Interviewer: What is the target?

Designer: It is the transcriptional activator RfaH from Vibrio scophthalmi, possibly just one domain of it. The binder is an antibody Fv.

Interviewer: These are the sequences, with each chain numbered sequentially rather than by an antibody scheme.

Target: MDEIYSASSDCKRWFLVRCKSKQEQRASLNFSNQMITSYYPTIGVLKTSRGKTTLKQEALFPGYLFVHLDISSNYASKVNNTFGVYGFVNFAGKPQMVIA

Starting design: VH: QVQLQQSDAELVKPGASVKISCKASGYILIFYEVHWVKQKPEQGLEWIGYIFPFLGLLKYNEKFKGKATLTADKSSSTAYMQLNSLTSEDSAVYFCKMNYPDYWGQGTTLTVSS VL: DIVMTQSQKFMSTSLGNRVSVTCKASQNYDSDLAWFQQKPGQSPKTLIYSVTTRYSGVPDRFTGSGSGTDFTLTINNVQSEDLAEYFCQQEYYFYWTFGGGTKLEIK

Where is the site?

Designer: It spans strands and loops of the target, with basic R18, K20 and K22 alongside aromatic F61, Y64 and Y86. All structures here are computed, and so is every verdict on whether binding rises, falls or holds; nothing is measured.

Interviewer: The first trial is heavy-chain E33->I, in CDR-H1. What happens?

Designer: Predicted binding is far weaker, so the starting design remains the running best. E33 forms a salt bridge with the target's R18, and both hydrogen-bonds to and rests against its Y64. Isoleucine offers neither charge nor hydrogen bonding, which probably explains why the variant cannot be placed reliably.

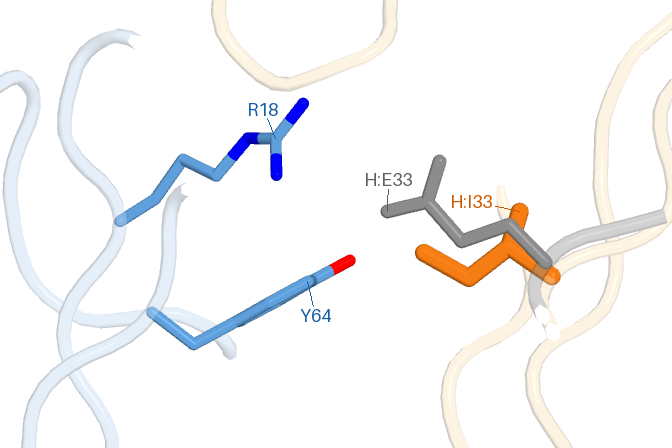
Heavy-chain E33->I is overlaid on the earlier pose near R18 and Y64, with the old side chain gray, the new one orange and target residues blue. Dashes in these pictures mark polar contacts in a single prediction; the discussion ignores those that don't recur across predictions.

Interviewer: What about light-chain S31->R/Y92->W/Y93->G?

Designer: This is far weaker in predicted binding, and is dropped. S31 only grazes the target's K20 and Y86, while Y92 leans on Y86. Y93 lies against target R18, Y86 and G87 and hydrogen-bonds with R18 and the F88 backbone. Losing that ring could hurt, as could an arginine near K20, but no dependable pose emerges and the effects cannot be separated.

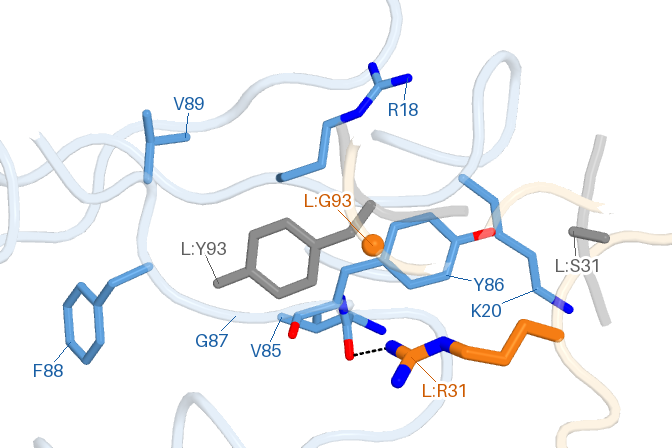
Light-chain Y93->G and S31->R are shown with target residues including R18, K20 and Y86.

Interviewer: And light-chain Y49->F, in the framework?

Designer: Predicted binding is about the same, and Y49 stays. The tyrosine just brushes the target's K22, and phenylalanine makes no lasting contact, so the hydroxyl seems to contribute little here.

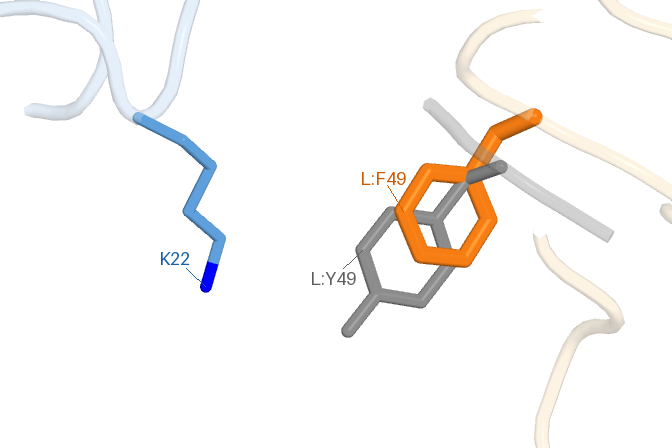
Light-chain Y49->F is shown beside target K22.

Interviewer: How does heavy-chain F31->Y/L57->F with light-chain Y92->K fare?

Designer: Predicted binding is much weaker, so none is kept. F31 hardly reaches the target's F61, but L57 nestles against its L16, Y64 and V89, and Y92 against its Y86. A ring might crowd the leucine's space, and lysine adds positive charge near a basic surface. Without a trustworthy pose, these remain guesses.

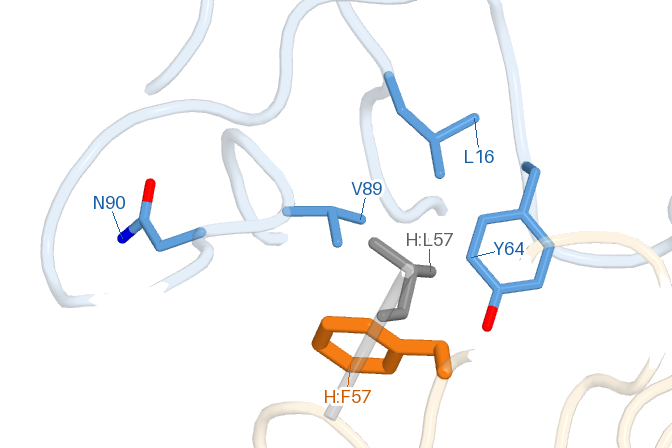
Heavy-chain L57->F is shown with target L16, Y64, V89 and N90.

Interviewer: What does heavy-chain F31->L do alone?

Designer: It leaves predicted binding essentially unchanged and is not adopted. A marginal touch on the target's F61 gives way to no consistent contact, suggesting the ring does little work.

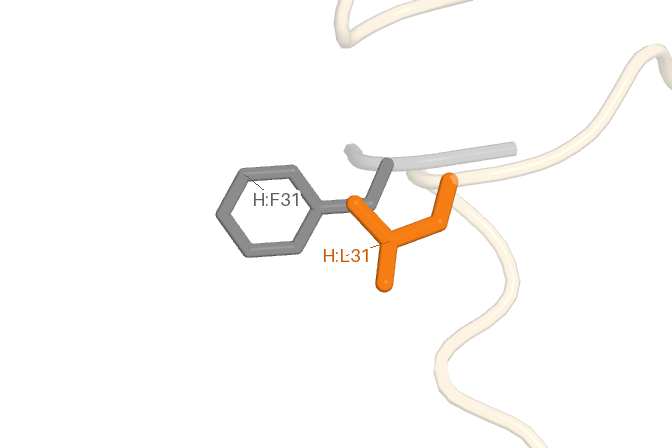
Heavy-chain F31->L is shown, with no target residue near enough to draw.

Interviewer: Next is heavy-chain F31->R/F52->M/L55->F.

Designer: Predicted binding is stronger, and this becomes the running best. R31 lies along the target's L60 and F61 and hydrogen-bonds to the L60 backbone, making use of arginine's length and polar tip. In CDR-H2, M52 keeps the old contact with target Y64 but gives up F61. F55 retains leucine's contacts with both and extends to L16 and F66.

Elsewhere, heavy-chain Y32 gains contact with target P62, and light-chain Y49 with K22, while heavy-chain Y50 loses its hydrogen bond to Y64. Fuller coverage of the hydrophobic patch plausibly helps, though no single substitution can take the credit.

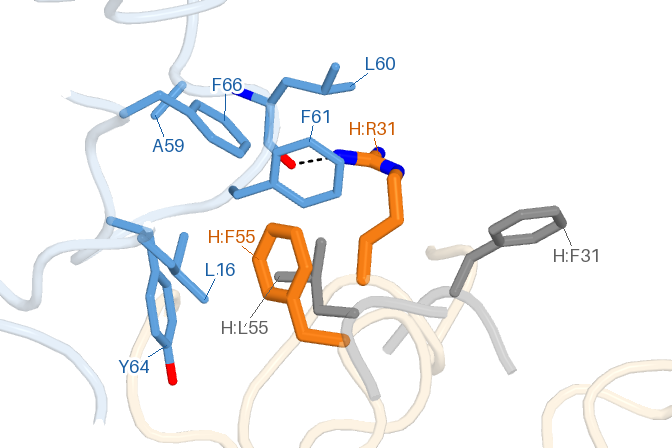
Heavy-chain L55->F and F31->R are shown with target residues including L16, L60, F61, Y64 and F66.

Interviewer: What comes of heavy-chain N99->R, in CDR-H3?

Designer: It makes predicted binding stronger and is carried forward. Asparagine scarcely meets the target's R18, whereas arginine hydrogen-bonds to the backbone of its C19. Light-chain E91 gains a hydrogen bond to target Y86, and heavy-chain L57 reaches F91, although light-chain Y92 and Y93 lose some contacts. The new arginine sits close to the like-charged R18, so I infer that the gains outweigh any repulsion.

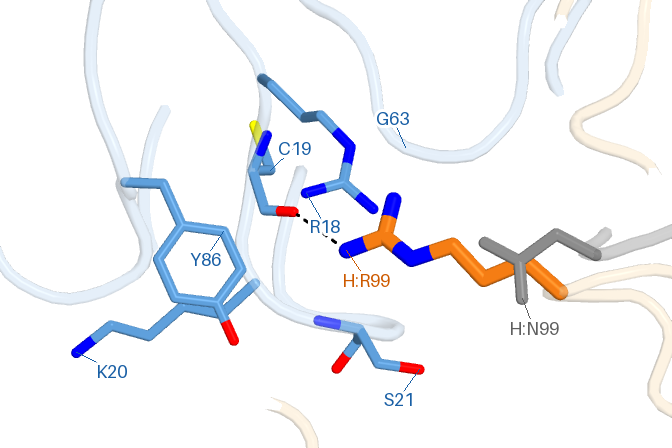
Heavy-chain N99->R is shown with target residues including R18, C19 and S21.

Interviewer: And heavy-chain F54->Y?

Designer: There is no appreciable change in predicted binding, so F54 remains. Either ring rests on the target's F61, and the added hydroxyl finds no partner on the target.

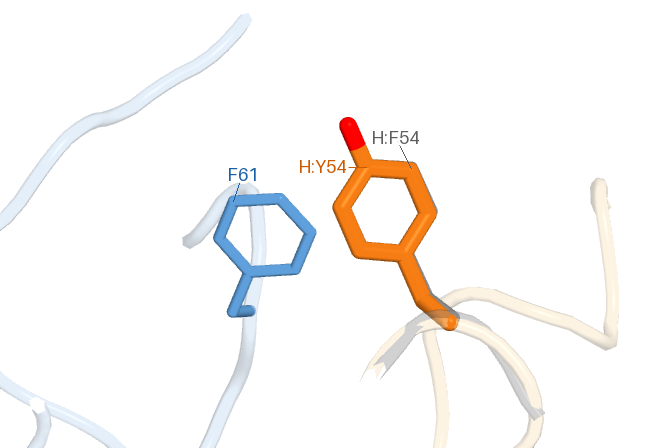
Heavy-chain F54->Y is shown beside target F61.

Interviewer: What about heavy-chain Y32->W with light-chain Y49->R/Y93->G?

Designer: Predicted binding comes out far weaker, and the running best stands. W32 loses the tyrosine's contact with target P62, and R49 loses the one with K22, whose charge it shares. G93 keeps the backbone hydrogen bond to R18 but has no ring to lay on Y86. Heavy-chain E33 also stops packing against Y64. Some new contacts with R18 and V89 apparently cannot compensate, and the blame cannot be assigned to one substitution.

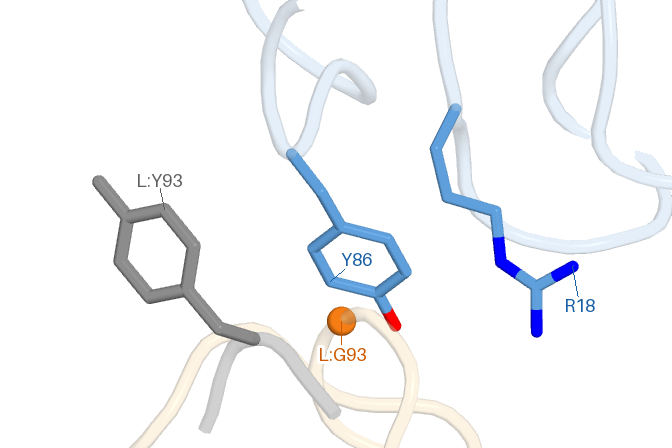
Light-chain Y93->G is shown with target R18 and Y86.

Interviewer: How about light-chain D32->S, in CDR-L1?

Designer: Predicted binding holds about level, and D32 is retained. A faint contact with the target's S21 is exchanged for an equally faint one with Y86.

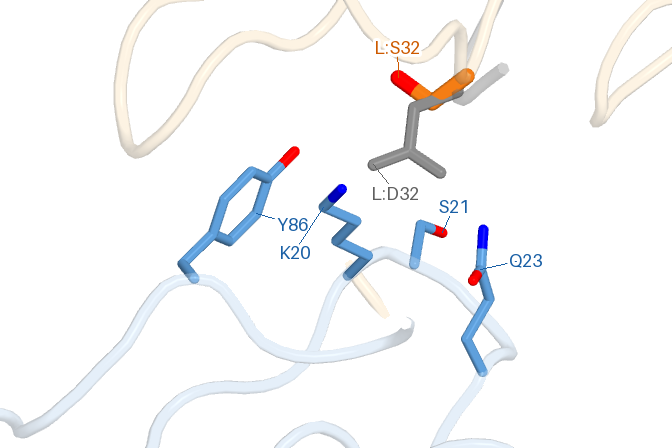
Light-chain D32->S is shown with target K20, S21, Q23 and Y86.

Interviewer: And heavy-chain Y32->Q?

Designer: The two are comparable in predicted binding, so the tyrosine stays. Glutamine sits against the target's P62 too, which suggests this contact needs no aromatic ring.

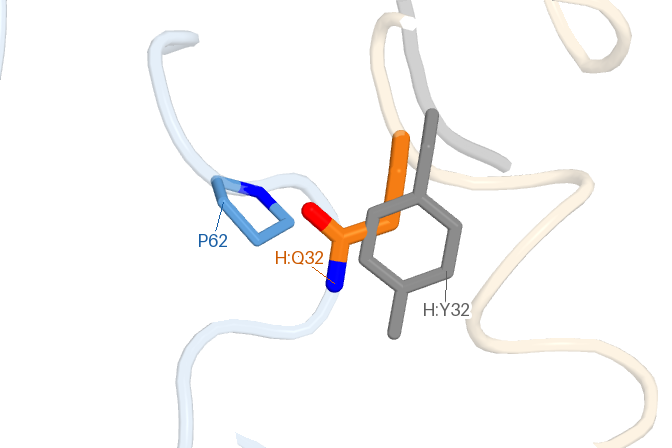
Heavy-chain Y32->Q is shown beside target P62.

Interviewer: Now heavy-chain R31->I/Y50->W with light-chain Y93->L.

Designer: Predicted binding is much weaker, and the set is discarded. I31 still touches the target's F61 but loses L60, including the backbone hydrogen bond. W50 presses on R18, which tyrosine only skims, and L93 preserves the contacts with R18 and Y86. Heavy-chain E33 again loses its packing on Y64. The missing hydrogen bond or tryptophan's bulk could be responsible, but neither is isolated.

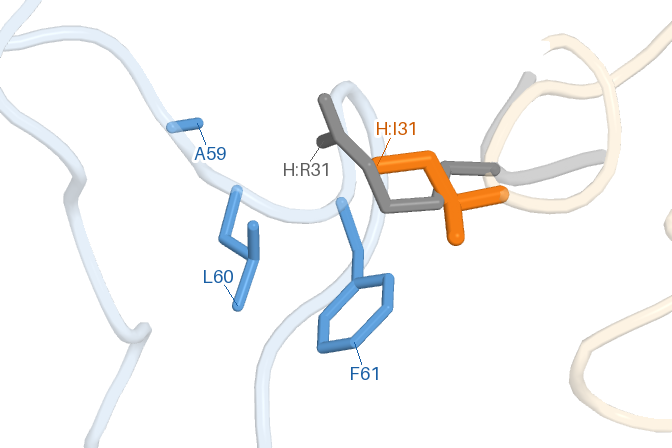
Heavy-chain R31->I is shown with target A59, L60 and F61.

Interviewer: What does heavy-chain E33->I do in the present running best?

Designer: Once more, predicted binding is far weaker, and E33 stays. The salt bridge to target R18 and hydrogen bond to Y64 become impossible, and no reliable pose is found. The improvements elsewhere do not seem to make this glutamate dispensable.

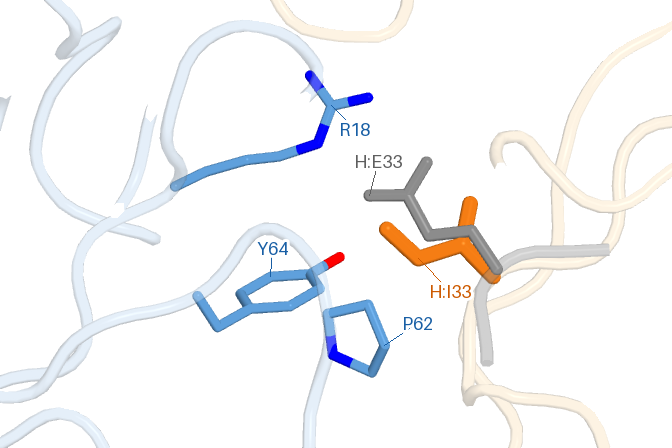
Heavy-chain E33->I is overlaid on the earlier pose with target R18, P62 and Y64.

Interviewer: What about heavy-chain Y100->G/P101->D with light-chain D30->Q?

Designer: Stronger predicted binding makes this the new running best. G100 gives up the tyrosine's packing on target K22 and P62, but D101 forms a salt bridge with K22, where proline makes no stable contact. Heavy-chain R99 also settles against S21. Light-chain position 30 only grazes K20, before and after. The charge pair is an appealing explanation, perhaps aided by a more flexible CDR-H3, but these substitutions are only assessed together.

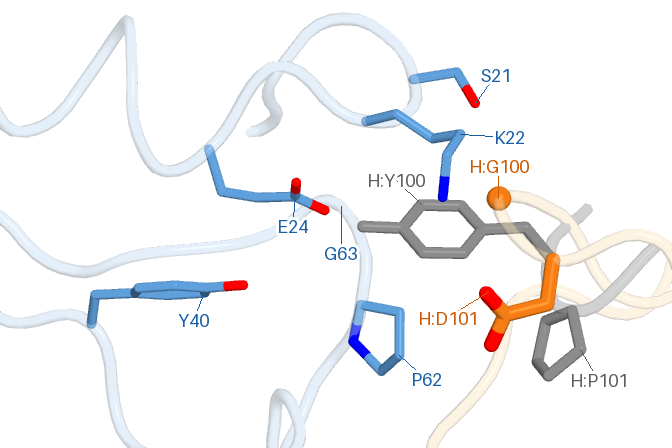
Heavy-chain Y100->G/P101->D is shown with target residues including S21, K22 and P62.

Interviewer: And heavy-chain F54->Y with light-chain Q30->N/F94->E?

Designer: Predicted binding is much the same, so these are left out. Y54 keeps the contact with target F61, N30 adds hydrogen bonding to K20, and E94 lies closer against R18 than phenylalanine does, without a salt bridge. Heavy-chain R99 loses its contact with S21. The contacts do not clearly explain why the additions bring no gain.

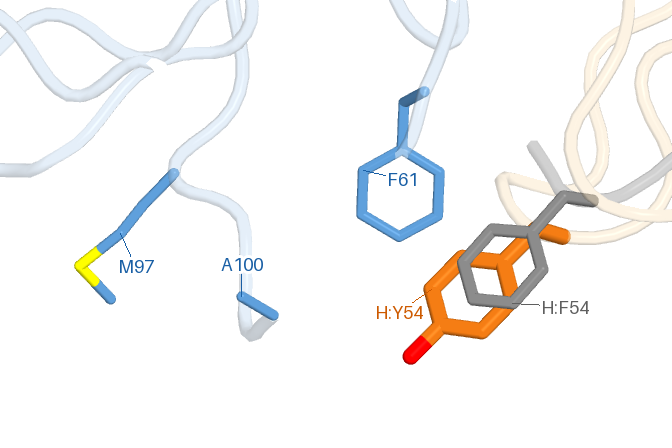
Heavy-chain F54->Y is shown with target F61, M97 and A100.

Interviewer: Which design is best overall?

Designer: It carries heavy-chain F31->R/F52->M/L55->F/N99->R/Y100->G/P101->D and light-chain D30->Q. Its predicted binding is far stronger than the starting design's, and its interface is modelled with confidence.

Final design: VH: QVQLQQSDAELVKPGASVKISCKASGYILIRYEVHWVKQKPEQGLEWIGYIMPFFGLLKYNEKFKGKATLTADKSSSTAYMQLNSLTSEDSAVYFCKMRGDDYWGQGTTLTVSS VL: DIVMTQSQKFMSTSLGNRVSVTCKASQNYQSDLAWFQQKPGQSPKTLIYSVTTRYSGVPDRFTGSGSGTDFTLTINNVQSEDLAEYFCQQEYYFYWTFGGGTKLEIK

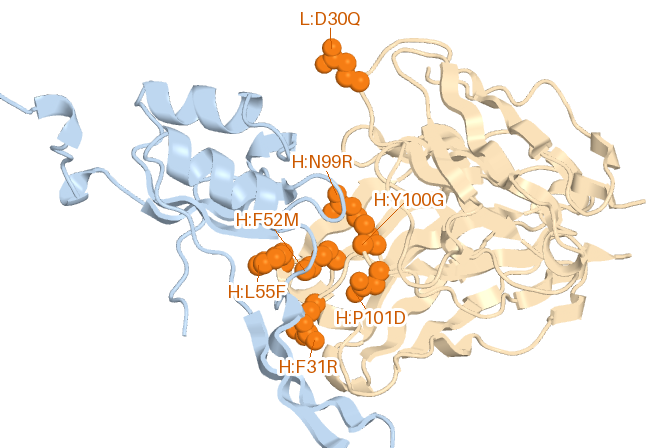
The whole final complex is shown with the target pale blue, the binder pale orange and side chains that differ from the start as orange spheres.

Interviewer: So what does this target want from a binder?

Designer: The predictions favor glutamate at heavy-chain 33, pairing with target R18 and Y64, and arginine at heavy-chain 99, reaching the C19 backbone. These have the clearest individual support. As parts of combinations, they favor arginine at heavy-chain 31 for the L60 backbone and aspartate at 101 for K22.

The target's patch around L16, F61, Y64 and F66 suits hydrophobic CDR-H2 side chains: M52, F55, L57, and phenylalanine or tyrosine at 54. Light-chain E91 and Y93 hold target Y86, while position 32 tolerates some change in either chain.

Above all, the predictions argue against trading heavy-chain E33 for a hydrophobic residue like isoleucine. Replacing light-chain Y93, adding tryptophans or adding positive charge to the light chain also deserves caution, though those changes appear only in combinations.